Designing a minibinder against mitochondrial inner membrane protease subunit 2

The starting design is a 73-residue minibinder whose two helices lie against mitochondrial inner membrane protease subunit 2 from Mucoromycota, or possibly one domain of that protein. All structures and outcomes here come from computation, with none measured by experiment.

Target sequence: MSFVPALRRWAWSVLPWVPVGLYFTEHGYSLGTVNGRSMQPTLNPDSNQLKKDVVLFNHWAIDRYDFNIGDVVTLRHPDKPERVVIKRIVALEGDVVQTRSPYPEAHVRVPRGHCWVEGDELFHSRDSNHYGPVPLGLVRSKVEYVLYPLNRFGKIPDKPRGNRVRYAPNHKVYNRLDHE

Starting design: SILNILKIKVFKLIIKLMKMEKELEEKNVKFLYKNPDPEKNYKEQKKYFKKKKKIIKKTLKAIFIWLLLFALD

The two are predicted to dock like this:
């Protein structure tokens, strides 16, 4: 009986890739479910709370400091850092945002190294209109693709830009912290 | 089996580097959570990303050496 040596050879073939796999899920891509309704109808468009979209998290882009207006991102909640939320970046540093209630200031200029995030669902999202600009260091990943349900498999649709944001003239934020 | 000893040392280094990165991230999150000053946050974020990039480079080098040790085997 020789299946024990074949099992050992199989194990030695797989073992070199364990650190590669661990590193990939931290700095490449990973999978996860979307909780909550703040990104409706873009994510979790069904009101059934038991049906949750499965999405692809892109950690690679965030590790490279690649942030763009309209990106859907996961971030650590500014008031409860153990919680991770999903919002859309609507403004970046230097942009001026016309806020919504309950934010006390009518207009906010986004500070350096920060972003202004909002959920796609206007009435139930608790976002920068509640807690203000968010430091980019709290952003964990981009959410670019829906993987399940299969009828919506593919790239997350762009949201049309409104007129609530006055964009700065040099409006690209990638590698800015490395740039300085 | 000298190669196996080297594999173990490199694996421990990879784990240590990944742990260092997680600790750095948590320290950065705690700083950002406690400090509302945008300018102080910006300066700390610059330091954080520079340190994170260094750890990432070291981790990738260690993973490359790990794969080479298996290829030499």
């Amino acid at each position: 009986m020789s299946f024990v040596p074949a099992l050992r050879r199989w194990a030695w073939s797989v073992l070199p890739w364990v650190p590669v796999g661990l590193y990939f899920t931290e700095h490449g891509y990973s999978l996860g479910t979307v909780n909550g309704r703040s990104m409706q109808p873009t994510l979790n468009p069904d009101s059934n709370q038991l049906k949750k979209d499965v999405v692809l998290f892109n950690h690679w882009a965030i590790d490279r400091y690649d942030f763009n207006i309209g990106d859907v991102v996961t971030l650590r909640h500014p008031d409860k850092p153990e919680r991770v939320v999903i919002k859309r970046i609507v403004a970046l540093e230097g942009d001026v945002v016309q806020t919504r209630s309950p934010y006390p200031e009518a207009h906010v200029r986004v500070p350096r190294g920060h972003c202004w995030v909002e959920g796609d669902e206007l009435f139930h999202s608790r976002d920068s209109n509640h807690y203000g600009p968010v430091p980019l260091g709290l952003v964990r990943s981009k959410v670019e693709y829906v993987l399940y349900p299969l009828n919506r498999f593919g790239k997350i649709p762009d949201k049309p830009r409104g007129n609530r944001v006055r964009y700065a003239p040099n409006h690209k934020v990638y590698n800015r912290l490395d740039h300085e | 089996s000298i190669l196996n000893i080297l594999k173990i040392k490199v694996f421990k280094l990879i784990i240590k580097l990944m742990k260092m990165e997680k600790e750095l991230e948590e320290k950065n999150v705690k700083f950002l959570y406690k400090n509302p000053d945008p300018e102080k946050n910006y300066k700390e974020q610059k330091k954080y990303f520079k340190k994170k990039k260094k750890i990432i480079k070291k981790t990738l080098k260690a993973i490359f050496i790990w794969l080479l040790l298996f290829a030499l085997d």

At one end of the interface, the binder's Phe11, Ile14, Met18, Leu60, Ile63, Trp66, Leu67 and Phe70 cover a nonpolar helical stretch of the target running from Trp12 to Tyr23. At the other, the binder's Val29, Leu32 and Tyr33 rest against the target's Arg76 to Pro81 and Pro135 to Leu138 segments. Nearby, binder Gln45 hydrogen bonds to the target backbone, and binder Tyr42, Lys46 and Phe49 meet target Leu177. Several salt bridges also join the chains.

Every mutation is made in the binder, and each mutant is compared with the baseline, meaning the best design so far.

Mutant 1. Met18 to Gln replaces a first-helix side chain that packs against target Leu22. The score is essentially unchanged. Gln18 only grazes target Glu26, and binder Ile14 loses its contact with target Pro19. This small nonpolar patch probably contributes little, and the starting design remains the baseline.

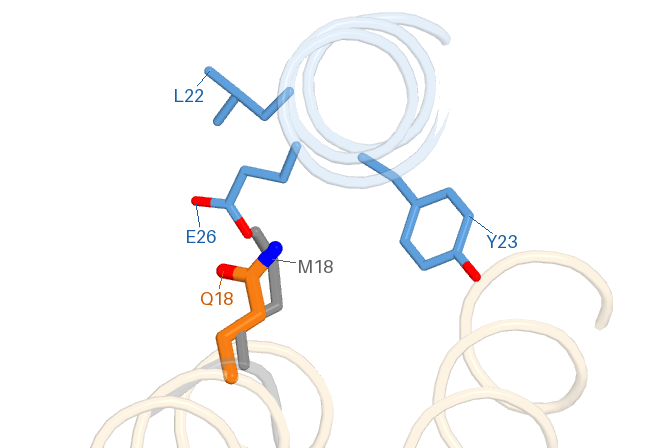
Met18 to Gln near target Leu22, Tyr23 and Glu26, with the old side chain in gray, the new one in orange and target residues in blue. Dashes in these pictures mark polar contacts in a single prediction; a bond that most other predictions lack is treated as absent in the text.

Mutant 2. Lys22 to Gln is combined with Phe70 to Trp. The lysine forms a salt bridge with target Glu26, while the phenylalanine lies against target Trp12, Leu15 and Pro16. The modelled interface holds level. Gln22 has no lasting partner, Trp70 covers the same residues as before, and binder Trp66 loses target Leu15. Either both mutations matter little or their effects cancel, and neither is kept.

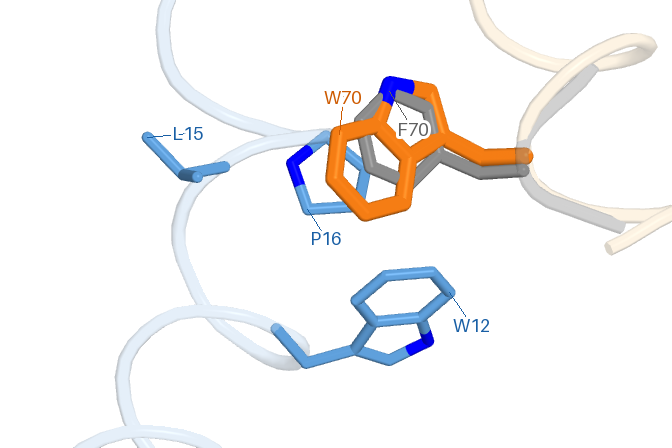
Phe70 to Trp beside target Trp12, Leu15 and Pro16.

Mutant 3. Lys53 to Met alters a second-helix residue with no regular contact to the target. Affinity is expected to stay about the same. Met53 packs against target Asp63 and Arg64, and binder Glu25 gains a salt bridge with target Arg76, but binder Phe11 and Ile14 both leave target Pro19. Gains and losses may balance, and Lys53 stays.

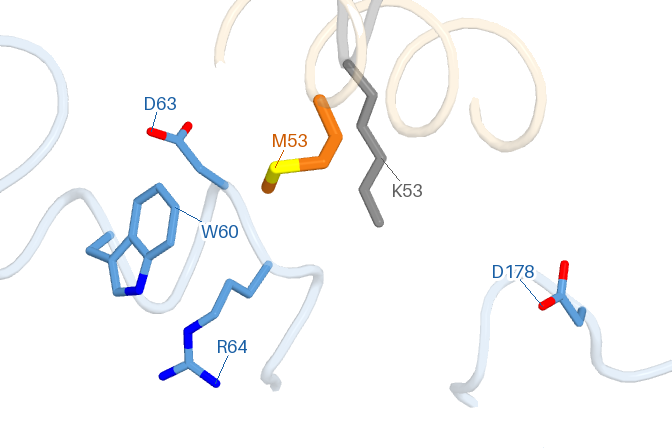
Lys53 to Met with target Trp60, Asp63, Arg64 and Asp178.

Mutant 4. Phe49 to Arg exchanges a ring that sits against target Tyr65, Gly137 and Leu177. The mutation is predicted to stabilize the complex. Arg49 still packs on Tyr65, and it adds a salt bridge with target Asp178 and a hydrogen bond to the backbone of target Asp63. Elsewhere, binder Met18 picks up target Tyr23. Arginine probably suits this site because its long stem preserves packing while its charged tip reaches polar groups that phenylalanine cannot satisfy. This mutant becomes the baseline.

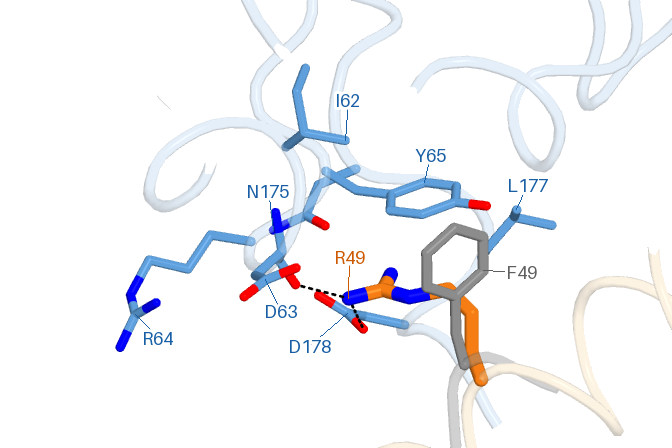
Phe49 to Arg among target Asp63, Tyr65, Leu177, Asp178 and their neighbors.

Mutant 5. Asp73 to Gln removes the side-chain charge from the binder's last residue, which makes no consistent contact with the target. By the score, the mutant is on a par with the baseline. Gln73 finds no partner either, which likely explains the indifference, and it is not adopted.

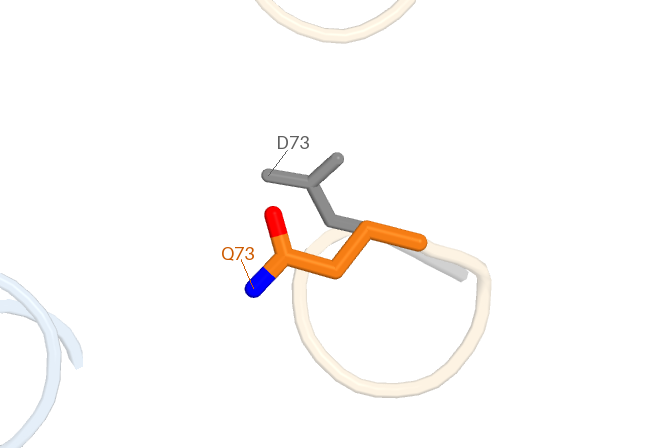
Asp73 to Gln, with no target residue near enough to draw.

Mutant 6. Val29 to Met lengthens a side chain that nestles against target Arg76 and Leu138. The predicted stability of the complex hardly moves. Met29 retains only Arg76, while binder Tyr33 takes over the contact with Leu138 and hydrogen bonds to the backbone of target His77. Binder Leu32 loses target Pro135, among other shifts. The longer side chain seems to redistribute packing without adding to it, so Val29 remains.

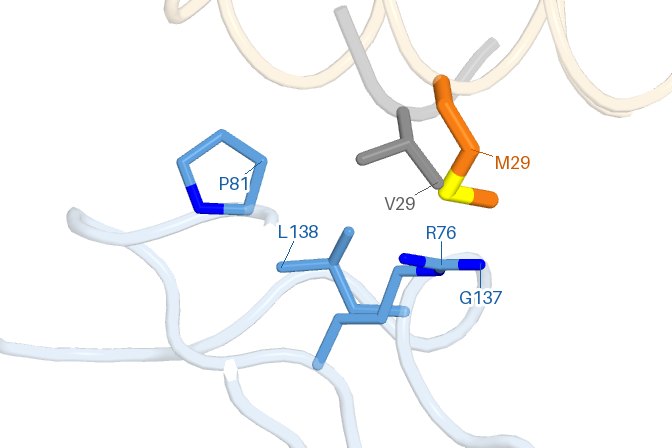
Val29 to Met with target Arg76, Pro81, Gly137 and Leu138.

Mutant 7. Leu60 to Asn comes with Leu67 to Asp. The first leucine packs on target Tyr23, and the second on target Pro16 and Val20. The modelled interface deteriorates. Asn60 stays against Tyr23 and hydrogen bonds to it, but Asp67 scarcely reaches the proline and valine. A carboxylate is costly to strip of water and gains little from a hydrocarbon surface, so Asp67 is a plausible culprit, although the pair does not separate its effect from that of Asn60. Both leucines are retained.

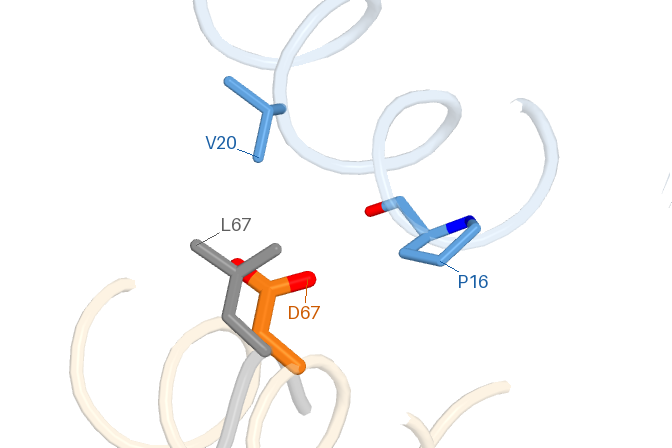
Leu67 to Asp opposite target Pro16 and Val20.

Mutant 8. Ile14 to Thr puts a smaller, more polar residue where isoleucine leans on target Pro19. No real change in affinity is expected. Thr14 just brushes the proline, suggesting that this contact is dispensable on its own, perhaps because other binder residues also cover Pro19. The baseline stands.

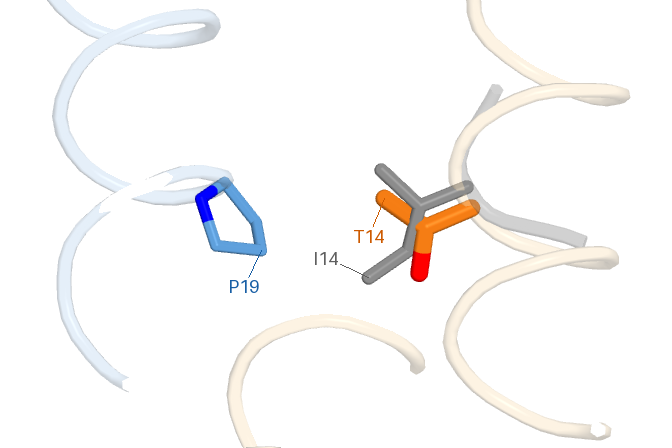
Ile14 to Thr next to target Pro19.

Mutant 9. Glu39 to Asp shortens an acid that forms a salt bridge with target Arg112. Mutant and baseline score about equally. Asp39 is left at the edge of contact with the arginine, while far away binder Lys7 settles against target Trp12. The bridge may be worth little, as is common where water competes for the charges. Glu39 is carried on.

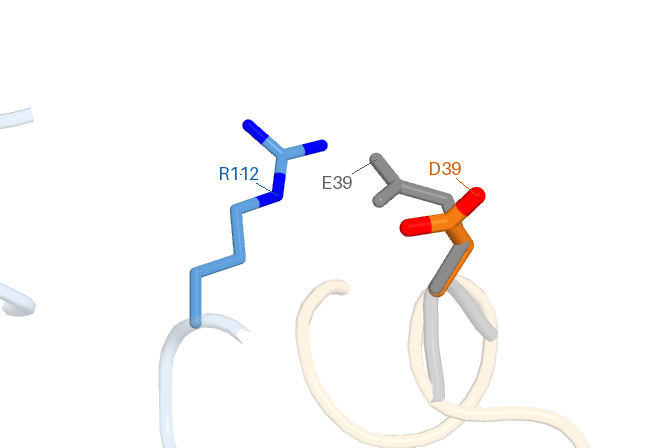
Glu39 to Asp facing target Arg112.

Mutant 10. Asn41 to Gln extends a side chain that only skims target His114 and Pro135. The modelled interface is much as it was. Gln41 reaches far enough to hydrogen bond with His114, but that bond may simply replace one with water. The mutation is set aside.

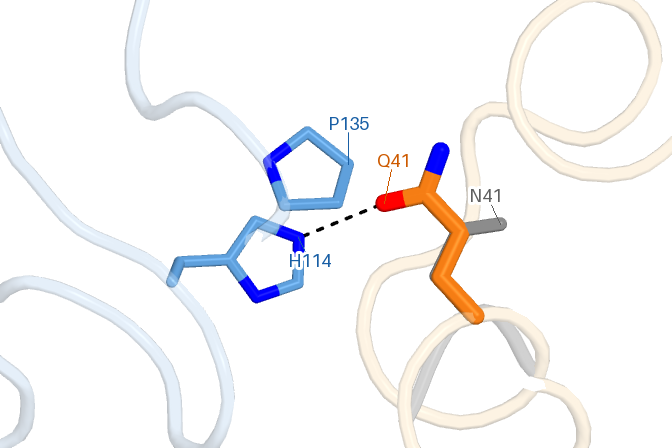
Asn41 to Gln near target His114 and Pro135.

Mutant 11. Lys46 to Phe is paired with Arg49 to Ile. Lys46 rests on target Leu177, and Arg49 engages the target's Tyr65, Asp178 and Asp63 backbone. Together the mutations are expected to reduce affinity. Phe46 packs on target Leu177 and Glu180, while Ile49 keeps only Tyr65. Binder Gln45 also loses its hydrogen bonds to the backbone of target Gly113, Leu136 and Gly137. The loss of this polar network is the likely cause, consistent with the earlier advantage of arginine over phenylalanine at position 49, though Phe46 may share the responsibility. Neither mutation goes forward.

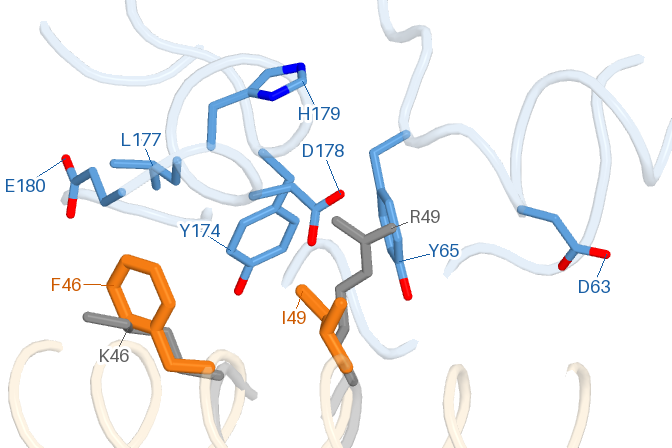
Lys46 to Phe and Arg49 to Ile with target Asp63, Tyr65, Leu177, Asp178 and Glu180 among the surrounding residues.

Mutant 12. Phe11 to Arg and Lys22 to Glu change a ring that touches target Pro19 and the lysine that pairs with target Glu26. This combination is predicted to destabilize the complex. Arg11 lies on target Pro16 and Pro19, Glu22 has no persistent contact, and binder Trp66 loses its hydrogen bond to the Pro16 backbone as nearby packing shifts. Losing the salt bridge was tolerated in the mutant carrying Gln22, so likelier explanations are repulsion between Glu22 and target Glu26, a charge placed against the nonpolar prolines, or both. The baseline is unchanged.

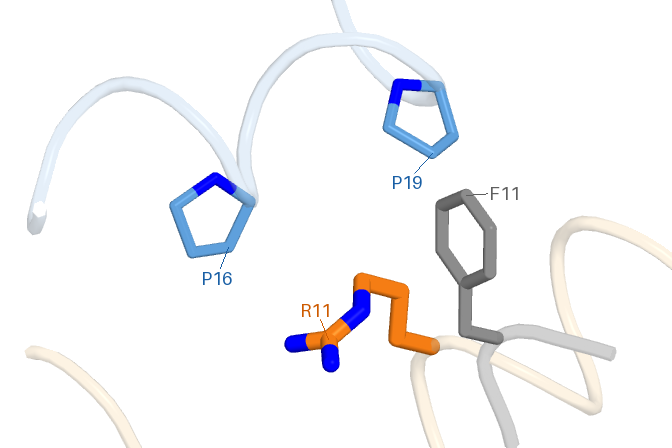
Phe11 to Arg against target Pro16 and Pro19.

Mutant 13. Tyr33 to Val accompanies Asn41 to Arg. The tyrosine spreads over target Pro78, Asp79 and Pro81, whereas the asparagine has only glancing contact with target His114 and Pro135. The mutant is superior by the score. Val33 touches just Pro81, and Arg41 both hydrogen bonds to His114 and packs against His114 and Pro135. Since Gln41 made a hydrogen bond there without benefit, any contribution from arginine may come from its extra packing or its charge. The smaller Val33 could also let the helices seat more comfortably, and neither mutation is tested alone. Both enter the new baseline.

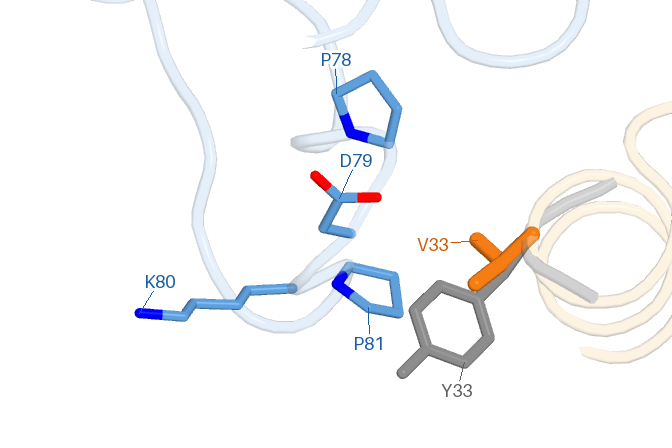
Tyr33 to Val beside target Pro78, Asp79, Lys80 and Pro81.

Mutant 14. Asn4 to Glu adds a charge near the binder's amino terminus, where asparagine makes faint contact with target Trp12. The change is predicted to be neutral for the complex. Glu4 has no steady hold on the target, and there was probably little to lose here. Asn4 stays.

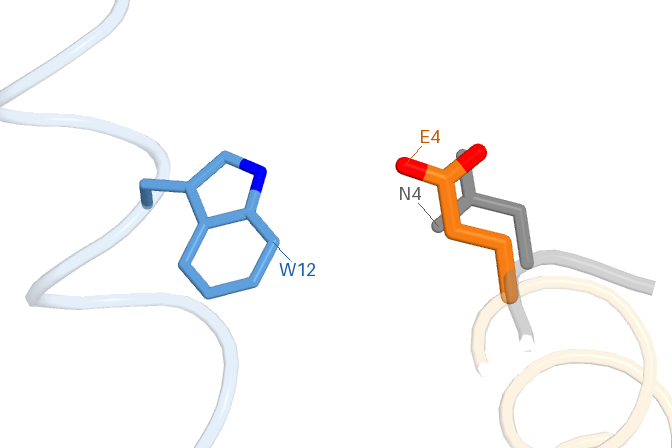
Asn4 to Glu near target Trp12.

Mutant 15. Glu44 to Ala trims a second-helix residue that has no stable partner on the target. The score shows no meaningful difference. Ala44 is likewise out of contact, so this position appears to have little say in the interface, and the baseline keeps Glu44.

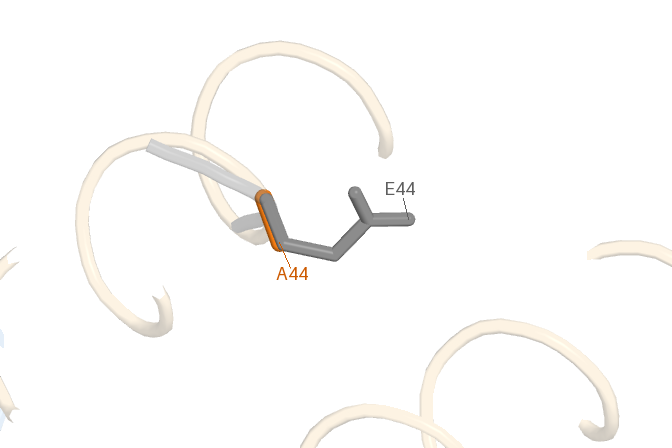
Glu44 to Ala, with no target residue close enough to show.

Mutant 16. Met18 to Arg replaces a side chain that now packs on target Leu22 and Tyr23. Expected affinity remains about level. Arg18 keeps Leu22 and forms a salt bridge with target Glu26, but binder Arg49 loses its hydrogen bond to the target Asp63 backbone and binder Ile56 leaves Tyr23. With methionine, glutamine and arginine all performing alike, position 18 seems permissive. Met18 is kept.

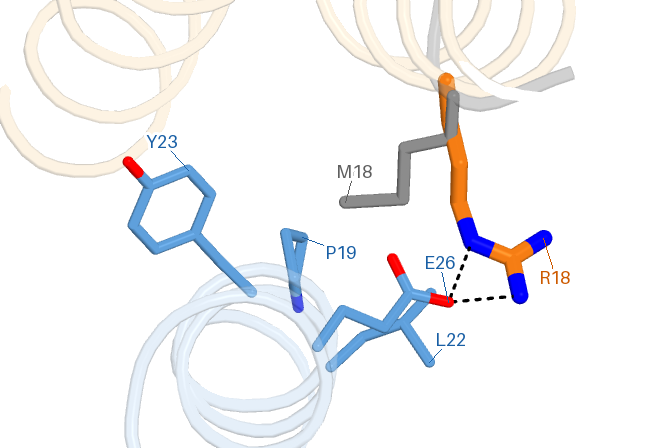
Met18 to Arg with target Pro19, Leu22, Tyr23 and Glu26.

The best design overall is mutant 13, which carries Tyr33 to Val, Asn41 to Arg and Phe49 to Arg. It is far superior to the starting design by the score, and its interface is predicted with confidence.

Final design: SILNILKIKVFKLIIKLMKMEKELEEKNVKFLVKNPDPEKRYKEQKKYRKKKKKIIKKTLKAIFIWLLLFALD

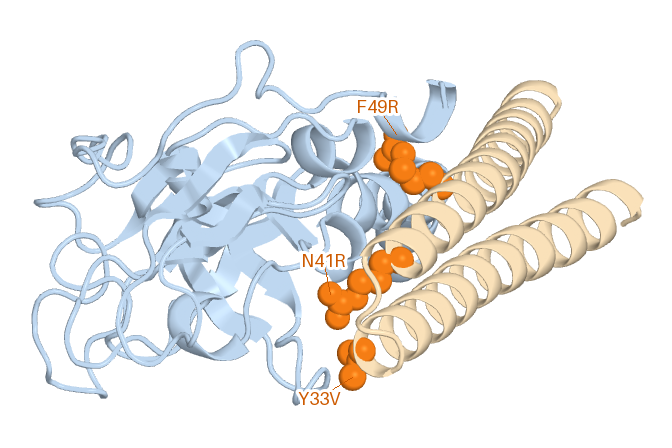
The whole final complex, with the target in pale blue, the binder in pale orange and the side chains that differ from the start as orange spheres.

For this target, the predictions favor nonpolar cover over the helix from Trp12 to Tyr23 and long, basic side chains on the more polar surface beyond it. The clearest preference is for arginine at binder position 49, where it can pack on target Tyr65 while reaching Asp178 and the Asp63 backbone. Arginine at 41, against target His114 and Pro135, is favored in combination with a small valine at 33. Binder Gln45 is never mutated, but its hydrogen bonds to the target backbone look worth preserving, as does the packing of binder Lys46 on target Leu177.

Along the target's nonpolar helix, the favored design keeps leucines at binder positions 60 and 67 and aromatic rings at 11, 66 and 70. Binder positions 4, 14, 18, 29, 39, 44, 53 and 73 tolerate the substitutions tried, and a new hydrogen bond or salt bridge does not by itself ensure a predicted gain. The changes to avoid, each inferred from a double mutant, are placing charges against target Pro16, Pro19 and Val20, setting an acid opposite target Glu26, and trading the basic residues at binder positions 46 and 49 for nonpolar ones.